# An antibody Fv against a bacterial nuclear transport factor 2 family protein

The binder covered a patch of helices and adjoining loops on a bacterial nuclear transport factor 2 family protein. This surface mixed acidic side chains with small residues, polar groups and exposed backbone.

Target sequence: MKKGYWFAALCLSANIVWASPAAVGKQVERLTEAMVQADAATLKSVTHSQLDYGHSSGRVETQQEFIEGLTSGASDFVKIDLQEQKITVSDDVAVVRHNLIAETNDSGKPGNVKIGVLLVWQQVDGEWKLLARQAYKI

Starting Fv: VH: QVQLQESGPGLVAPSQSLSITCTVSGFSLTKNYVNWVRQPPGKGLEWLGMILSDGTTLYNSALKSRLSISKDNSKSQVFLKMNSLHTDDTARYYCARDYKMAMKYWGQGTTLTVSS VL: DIVLTQSPASLSASVGETVTITCRASGNVFHLLAWYQQKQGKSPQLLVYSASRLVDGVPSRFSGSGSGTQYSLKINSLQPEDFGSYYCQHGFDEQRTFGGGTKLEIK

The two are predicted to dock like this:
Amino acid sequence: MKKGYWFAALCLSANIVWASPAAVGKQVERLTEAMVQADAATLKSVTHSQLDYGHSSGRVETQQEFIEGLTSGASDFVKIDLQEQKITVSDDVAVVRHNLIAETNDSGKPGNVKIGVLLVWQQVDGEWKLLARQAYKI
Amino acid sequence: QVQLQESGPGLVAPSQSLSITCTVSGFSLTKNYVNWVRQPPGKGLEWLGMILSDGTTLYNSALKSRLSISKDNSKSQVFLKMNSLHTDDTARYYCARDYKMAMKYWGQGTTLTVSS
Amino acid sequence: DIVLTQSPASLSASVGETVTITCRASGNVFHLLAWYQQKQGKSPQLLVYSASRLVDGVPSRFSGSGSGTQYSLKINSLQPEDFGSYYCQHGFDEQRTFGGGTKLEIK
Repeated sequence: MKKGYWFAALCLSANIVWASPAAVGKQVERLTEAMVQADAATLKSVTHSQLDYGHSSGRVETQQEFIEGLTSGASDFVKIDLQEQKITVSDDVAVVRHNLIAETNDSGKPGNVKIGVLLVWQQVDGEWKLLARQAYKI
Repeated sequence: QVQLQESGPGLVAPSQSLSITCTVSGFSLTKNYVNWVRQPPGKGLEWLGMILSDGTTLYNSALKSRLSISKDNSKSQVFLKMNSLHTDDTARYYCARDYKMAMKYWGQGTTLTVSS
Repeated sequence: DIVLTQSPASLSASVGETVTITCRASGNVFHLLAWYQQKQGKSPQLLVYSASRLVDGVPSRFSGSGSGTQYSLKINSLQPEDFGSYYCQHGFDEQRTFGGGTKLEIK
């Protein structure tokens, strides 16, 4: 009996590896780039439909308000630098903290910001989506 | 200081393939998106597709089956390939850097003529 | 895919007149609407992005407006150098679709 190849049975590990901190970190990078680019499709994909987006002023936006704030240029990030990032993963929830330092051009007015940020991520259908964000003064 | 420059074969026969290179300077392909746009003589602008900073490619749905976009980040080059050329593919081909989902910086374009 | 209907297709106007070009989207583009000017034999030049944001160096007689599905480009006090073709373009839904164009001719 002549056989040229083996068919290996794929031993599929039933382990659904809920994301490592590295996978959450990649979504943070994806969100951050989309904010600089005002990339509405990516912003919609990386955020939860129930997004609660809080500003240091106390103003809270929905997913749509957050996206439209960026696409209209009312919020305009020229460059974002994230510092001192810490990621904690618990099951399908991740908490991220970092300092956000940015050059801005909100409504055509140049500026700079330095704020602290808390992010809450939830894994939905295998993808990490931003569920909540709160900025605070530092 | 942002510059884009297209280079291509100029003249290609029908049914052959096109390969055009966009060489960029003054920005990084790892942090920016690049578009391909064409314009047939006397006609309007037609978006062909783009490559995102992470290498994701997006295409005009009407042309998707014939297009392939790739890049070499270290050489600062973006590549457009188009298969099964027709005379209708005769156009000026541009690459352009994305900015806030618009195209702020354009190359000068390169003309492709598809003729037997 | 979102389709842009640009009108008029061609337009003749005199120096000093005010003209408006419109762009209607088949779905909401969330202010991701740009306007370009193209002179014959030249690359397109971005005039407006994010519906109303004027590119640095573009004369203030150009202005963009609109939201949702309805957008316009207005040129006040038309100058001889403003003739050429104008295009709208949306950047929503993983596309960069152009309108059909408007040829602006000076009387």

All structures and binding effects came from a computer model's assessment of the interface, not from measurement. Binder residues carry H: or L: for the heavy or light chain, target residues have no prefix, and numbering is sequential along each chain. Each variant was made from the template, meaning the best design so far.

## 1. H:S53N, L:N28Q and L:R53Y

In the starting design, H:Ser53 hydrogen-bonded to Glu33, L:Asn28 grazed Glu68, and L:Arg53 formed a salt bridge with Asp76. Predicted binding was about the same after these edits, and the template was kept.

The Fv, however, sat differently. L:Tyr53 hydrogen-bonded to His48 and lay against Gln122, L:Gln28 brushed Val60 and Gln134, and H:Asn53 had no consistent partner. The result therefore said little about these residues in the original arrangement.

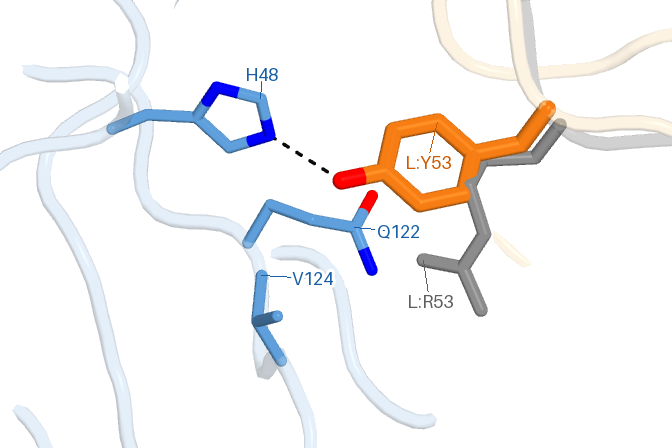
L:R53Y near His48, Gln122 and Val124, with the old binder laid onto the new pose, the old side chain gray, the new one orange and target residues blue. Each close-up shows one of several predicted models, with close polar atoms joined by dashes; the text goes by what most predictions agree on, which may be fewer bonds.

## 2. H:Y33G, H:S53G and L:F30Y

H:Tyr33 in CDR-H1 rested against Gln37 and hydrogen-bonded to Asp39, while H:Ser53 bonded to Glu33. L:Phe30 contacted Glu68 and, through its backbone, bonded to Thr71. Predicted binding became much weaker, and the Fv could not be placed reliably. The glycines removed hydroxyls serving target carboxylates, a plausible cause, although no edit was isolated.

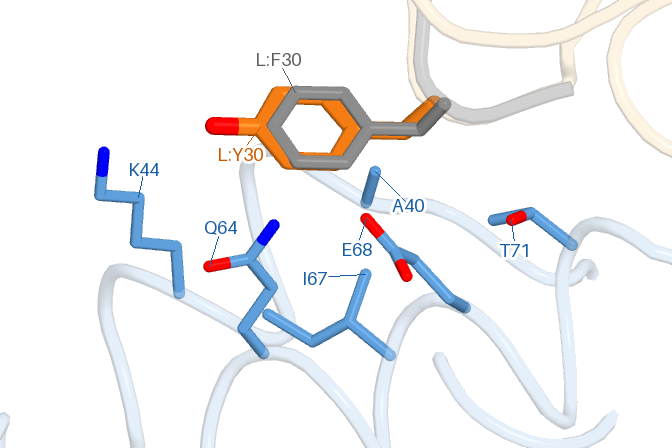
L:F30Y with target residues including Gln64, Ile67, Glu68 and Thr71.

## 3. H:M101K, L:H31R and L:D93L

H:Met101 in CDR-H3 lay against Gln37 and Asp39, L:His31 met Ser72, and L:Asp93 just reached Ala41. Together the edits gave much weaker predicted binding and no dependable complex. Making the binder more positive was apparently not enough to suit this acidic patch.

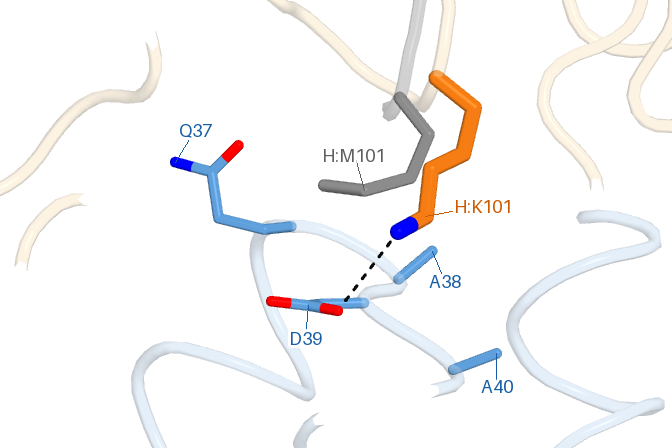
H:M101K beside Gln37, Ala38, Asp39 and Ala40.

## 4. H:S53Q, L:L32S and L:S50A

Two of these edits bordered Thr71, which touched L:Leu32 and offered its backbone for a hydrogen bond with L:Ser50. The other lengthened H:Ser53, the partner of Glu33. Binding was predicted to be far weaker. With the binding geometry uncertain, the loss could not be traced to either site.

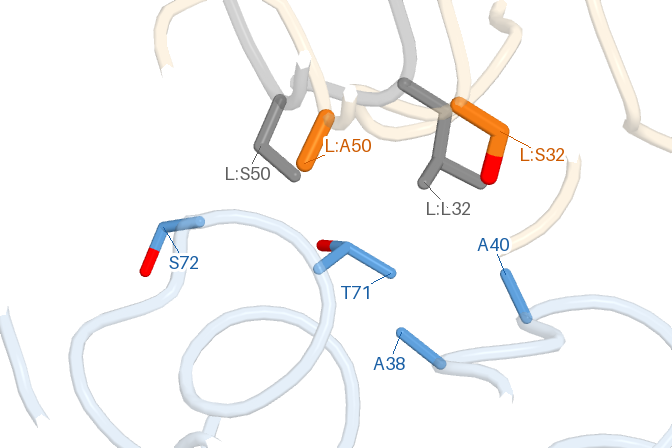
L:L32S and L:S50A with Ala38, Ala40, Thr71 and Ser72.

## 5. L:H31S and L:L32V

The CDR-L1 neighbors L:His31 and L:Leu32 covered Ser72 and Thr71, respectively. Shortening both made predicted binding much weaker and left the Fv without a clear placement. The smaller side chains may have failed to reach this part of the helix, but their separate effects were unknown.

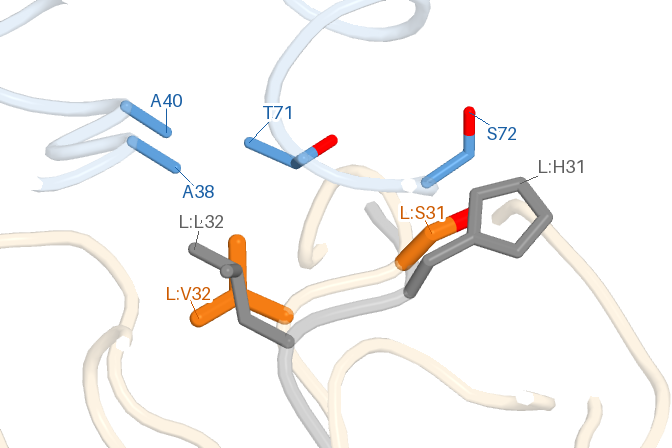
L:L32V and L:H31S near Ala38, Ala40, Thr71 and Ser72.

## 6. H:S53L

This edit changed only H:Ser53, the CDR-H2 residue hydrogen-bonded to Glu33. Much weaker predicted binding followed, with no trustworthy structure. Leucine probably put too much nonpolar bulk beside a carboxylate, which needs water or polar partners.

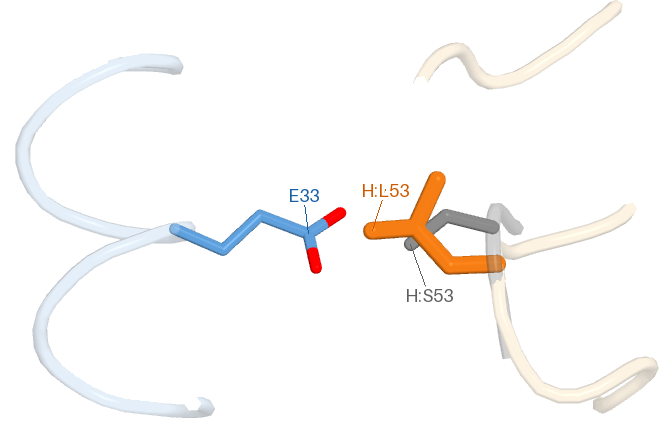
H:S53L beside Glu33, with the variant laid onto the earlier design's pose.

## 7. H:M101Q

Glutamine replaced H:Met101, which had leaned against Gln37 and Asp39. Predicted binding was stronger, and the variant became the template.

H:Gln101 hydrogen-bonded to the backbone of Gln37 and contacted Ala38 and Asp39. Glutamine has roughly the reach of methionine but ends in an amide, so it likely filled the same space while satisfying an exposed backbone group.

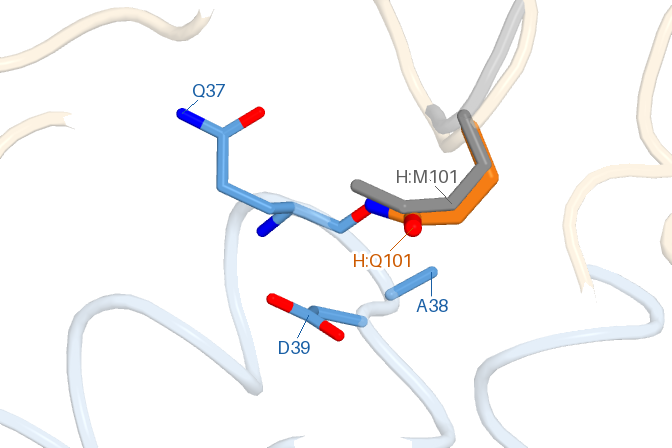
H:M101Q with Gln37, Ala38 and Asp39.

## 8. H:Y33F

H:Tyr33 lay across Gln37 and Asp39 and hydrogen-bonded to the latter. Removing only its hydroxyl left predicted binding far weaker, and the model settled on no reliable arrangement. Because the ring remained, the lost bond to Asp39 was the likeliest explanation.

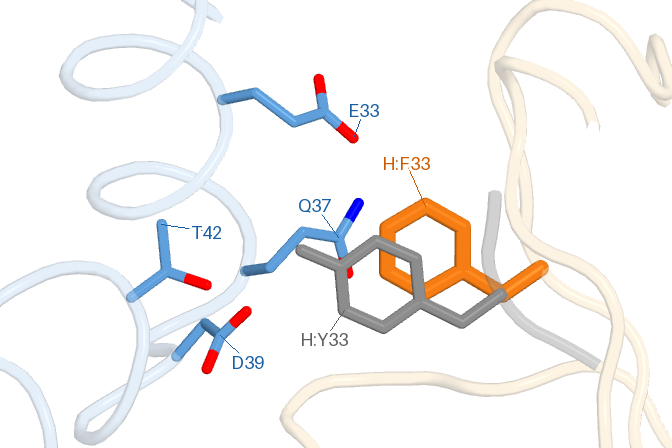
H:Y33F among Glu33, Gln37, Asp39 and Thr42.

## 9. L:F30L

L:Phe30 touched Gln64 and Glu68, and its backbone bonded to Thr71. Leucine gave stronger predicted binding and joined H:Gln101 in the template.

L:Leu30 kept the Glu68 contact and the backbone bond but no longer met Gln64. A smaller hydrophobic group may have fitted the helix more easily, though the contacts alone did not explain the gain.

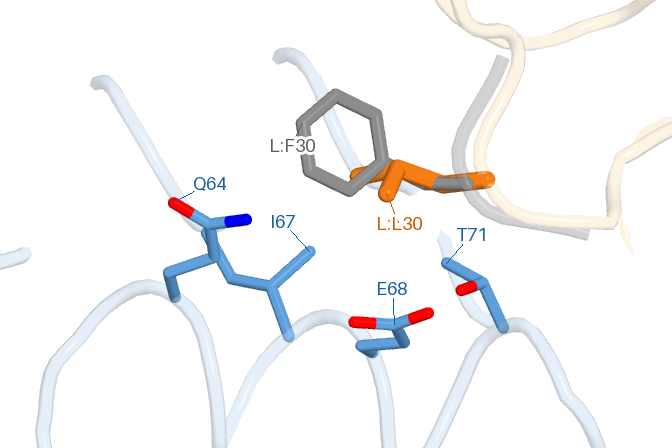
L:F30L beside Gln64, Ile67, Glu68 and Thr71.

## 10. H:S53N, H:Q101L and L:H31Y

In the template, H:Ser53 bonded to Glu33, H:Gln101 bonded to the Gln37 backbone while touching Ala38 and Asp39, and L:His31 met Glu68 and Ser72. The variant was predicted to bind more weakly and was dropped.

H:Asn53 touched Glu33 without a hydrogen bond, and L:Tyr31 lay against Thr71 and Ser72. H:Leu101 contacted Gln37 and Asp39. Its backbone and that of H:Lys100 now bonded to Gln37, while that of H:Lys31 no longer did. Losing side-chain hydrogen bonds may have outweighed the new contacts.

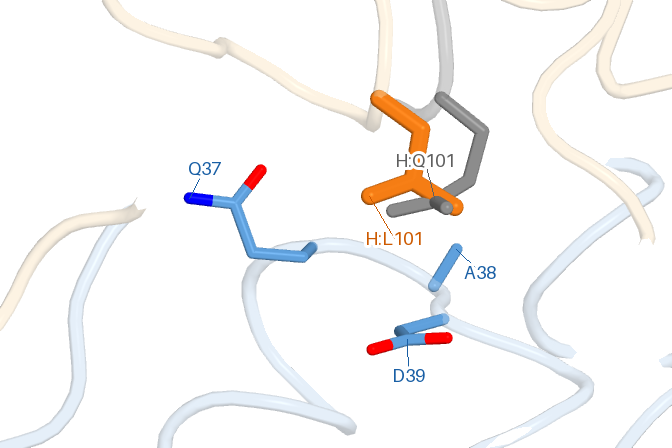
H:Q101L near Gln37, Ala38 and Asp39.

## 11. L:S50D

L:Ser50 in CDR-L2 made only glancing contact with Thr71 and Ser72 in this template. With aspartate there, predicted binding was much weaker and the Fv's position was uncertain. A carboxylate probably sat poorly near backbone carbonyls on an already acidic surface.

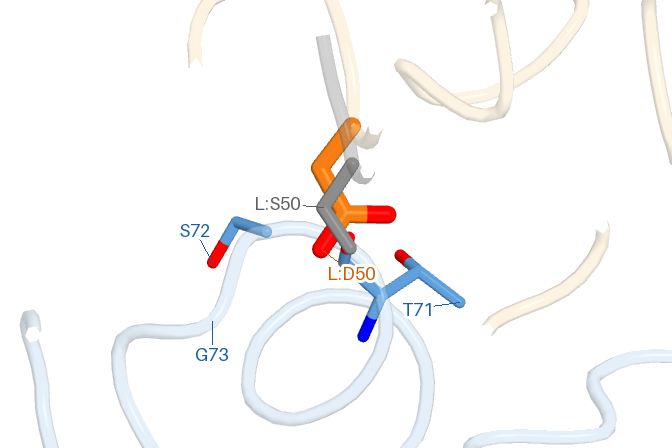
L:S50D with Thr71, Ser72 and Gly73.

## 12. H:T30V

H:Thr30 in CDR-H1 had no lasting contact with the target. The edit left predicted binding essentially unchanged and was not adopted. Valine, similar in shape, found no partner either, which likely explained the indifference.

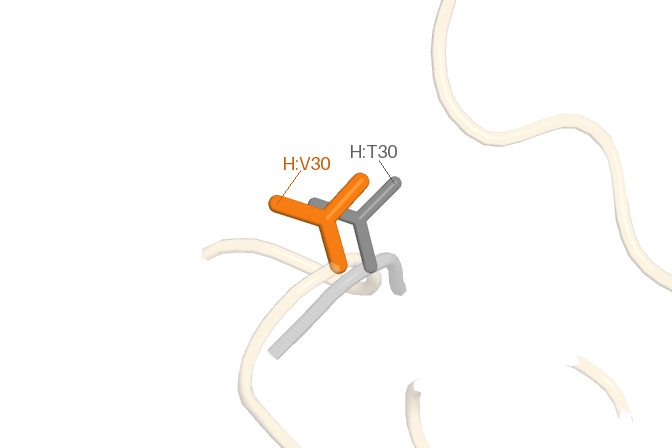
H:T30V, with no target residue close enough to be drawn.

## 13. L:L30R, L:L32I and L:S50K

L:Leu30 touched Glu68 and bonded through its backbone to Thr71, L:Leu32 rested on Thr71, and L:Ser50 skimmed Thr71 and Ser72. The combination yielded far weaker predicted binding and no well-defined complex. Two long, charged side chains may have crowded the region around Thr71, although an effect of the isoleucine could not be excluded.

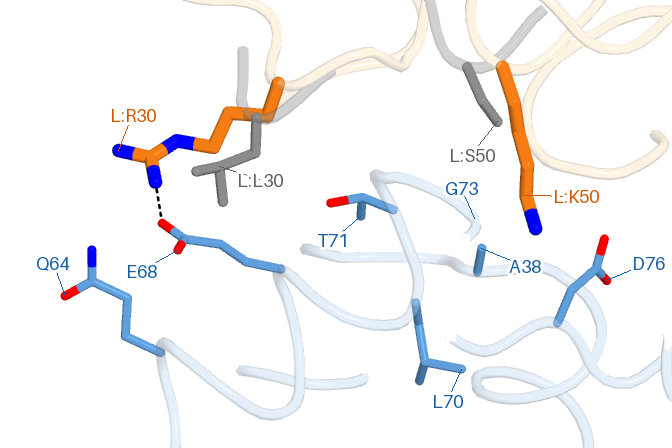
L:L30R and L:S50K with target residues including Gln64, Glu68, Thr71 and Asp76.

## 14. H:D98S and L:F92Y

H:Asp98 in CDR-H3 lightly touched Gln37, and L:Phe92 in CDR-L3 grazed Ala40 and Ala41. Predicted binding grew stronger, and both edits entered the template.

L:Tyr92 sat more firmly against Ala40, H:Ser98 stayed marginal to Gln37, and H:Gln101 lost contact with Ala38. Closer packing or the removal of a negative charge facing an acidic target could each have helped.

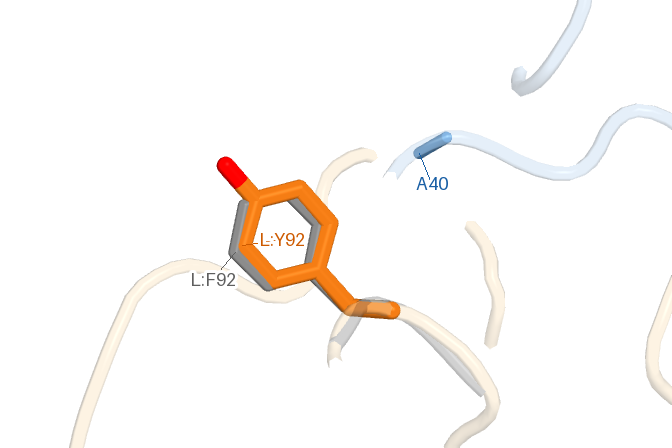
L:F92Y beside Ala40.

## 15. H:T56I, H:L58R and L:V29I

None of H:Thr56, H:Leu58 and L:Val29 had a persistent target contact. Their replacement produced stronger predicted binding, and all three edits were carried forward.

H:Arg58 reached from CDR-H2 to form a salt bridge with Asp39 and a hydrogen bond with Thr42. H:Ile56 only brushed Arg30, and L:Ile29 remained out of contact. The long, positively charged arginine was the most plausible contributor, but it was never tested alone.

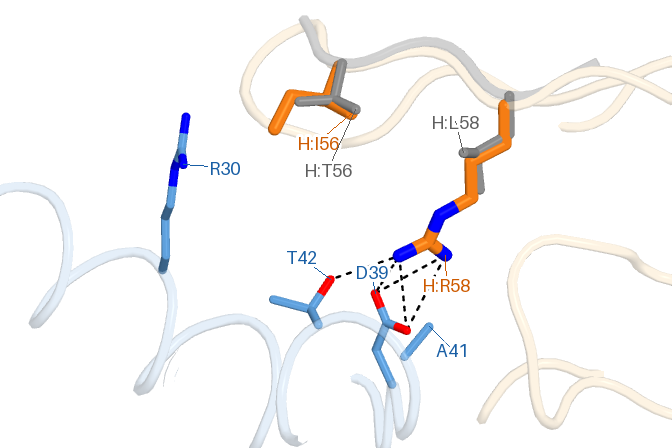
H:L58R and H:T56I with Arg30, Asp39, Ala41 and Thr42.

## 16. L:L32D

This edit put a carboxylate where L:Leu32 lay against Thr71. Predicted binding stayed about level, so the template retained leucine.

L:Asp32 still touched Thr71. Elsewhere, L:Arg96 gained a salt bridge with Asp39, L:Leu30 met Gln64, and L:Ser50 met Ser72. These additions may have offset a cost of the charge, or the position may not have needed a hydrophobic residue.

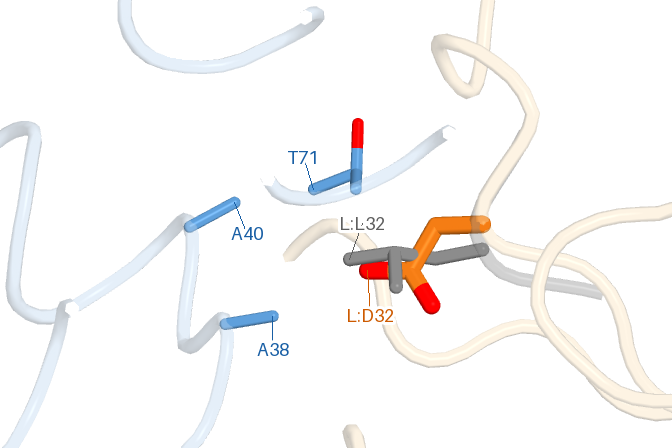
L:L32D near Ala38, Ala40 and Thr71.

## 17. H:Y33A, H:D54N and L:Y92F

H:Tyr33 covered Gln37 and bonded to Asp39, H:Asp54 formed a salt bridge with Arg30, and L:Tyr92 touched Ala40 and bonded to Lys44. Predicted binding was weaker, and the template stood.

H:Ala33 had no regular partner, H:Asn54 only skimmed Arg30, and L:Phe92 grazed Ala40 and Ala41. The H:Lys31 backbone bond to Gln37 also vanished. These lost polar links probably accounted for the decline. It was milder than with H:Y33F, perhaps because H:Arg58 was now available to hold Asp39.

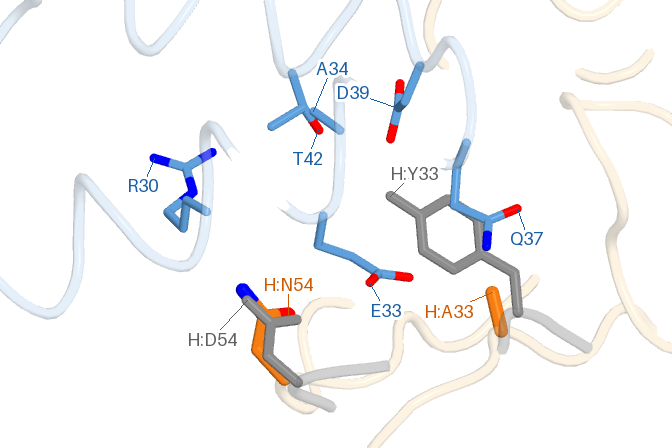
H:Y33A and H:D54N with target residues including Arg30, Glu33, Gln37 and Asp39.

## The resulting design and the target's preferences

Variant 15 was the best overall, with far stronger predicted binding than the start and a confidently modelled interface. It carried H:T56I, H:L58R, H:D98S, H:M101Q, L:V29I, L:F30L and L:F92Y.

Final Fv: VH: QVQLQESGPGLVAPSQSLSITCTVSGFSLTKNYVNWVRQPPGKGLEWLGMILSDGITRYNSALKSRLSISKDNSKSQVFLKMNSLHTDDTARYYCARSYKQAMKYWGQGTTLTVSS VL: DIVLTQSPASLSASVGETVTITCRASGNILHLLAWYQQKQGKSPQLLVYSASRLVDGVPSRFSGSGSGTQYSLKINSLQPEDFGSYYCQHGYDEQRTFGGGTKLEIK

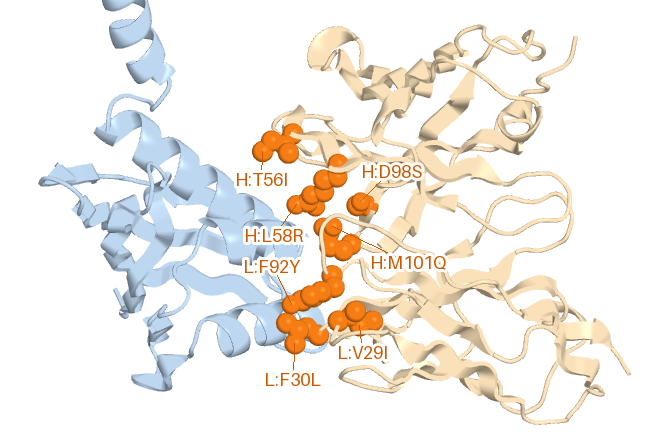
The whole final complex, with the target pale blue, the binder pale orange and side chains that differ from the start as orange spheres.

The predictions favored polar heavy-chain partners around Gln37 and Asp39: the hydroxyl of H:Tyr33 and the amide of H:Gln101, each supported by a single edit, and probably the charge of H:Arg58. Salt bridges flanked this center, joining H:Asp54 to Arg30 and both H:Lys100 and L:Arg53 to Asp76. H:Lys100, never edited, also bonded to the backbones of Val36 and Phe77.

On the light chain, they favored leucine over phenylalanine at L:30, with L:His31 against Glu68 and Ser72 and L:Tyr92 reaching Ala40 and Lys44. Either leucine or aspartate served at L:32.

Small, neutral, polar side chains appeared to suit H:53 and L:50. The clearest things to avoid, according to the predictions, were nonpolar bulk at H:53, a negative charge at L:50 and the loss of the H:Tyr33 hydroxyl.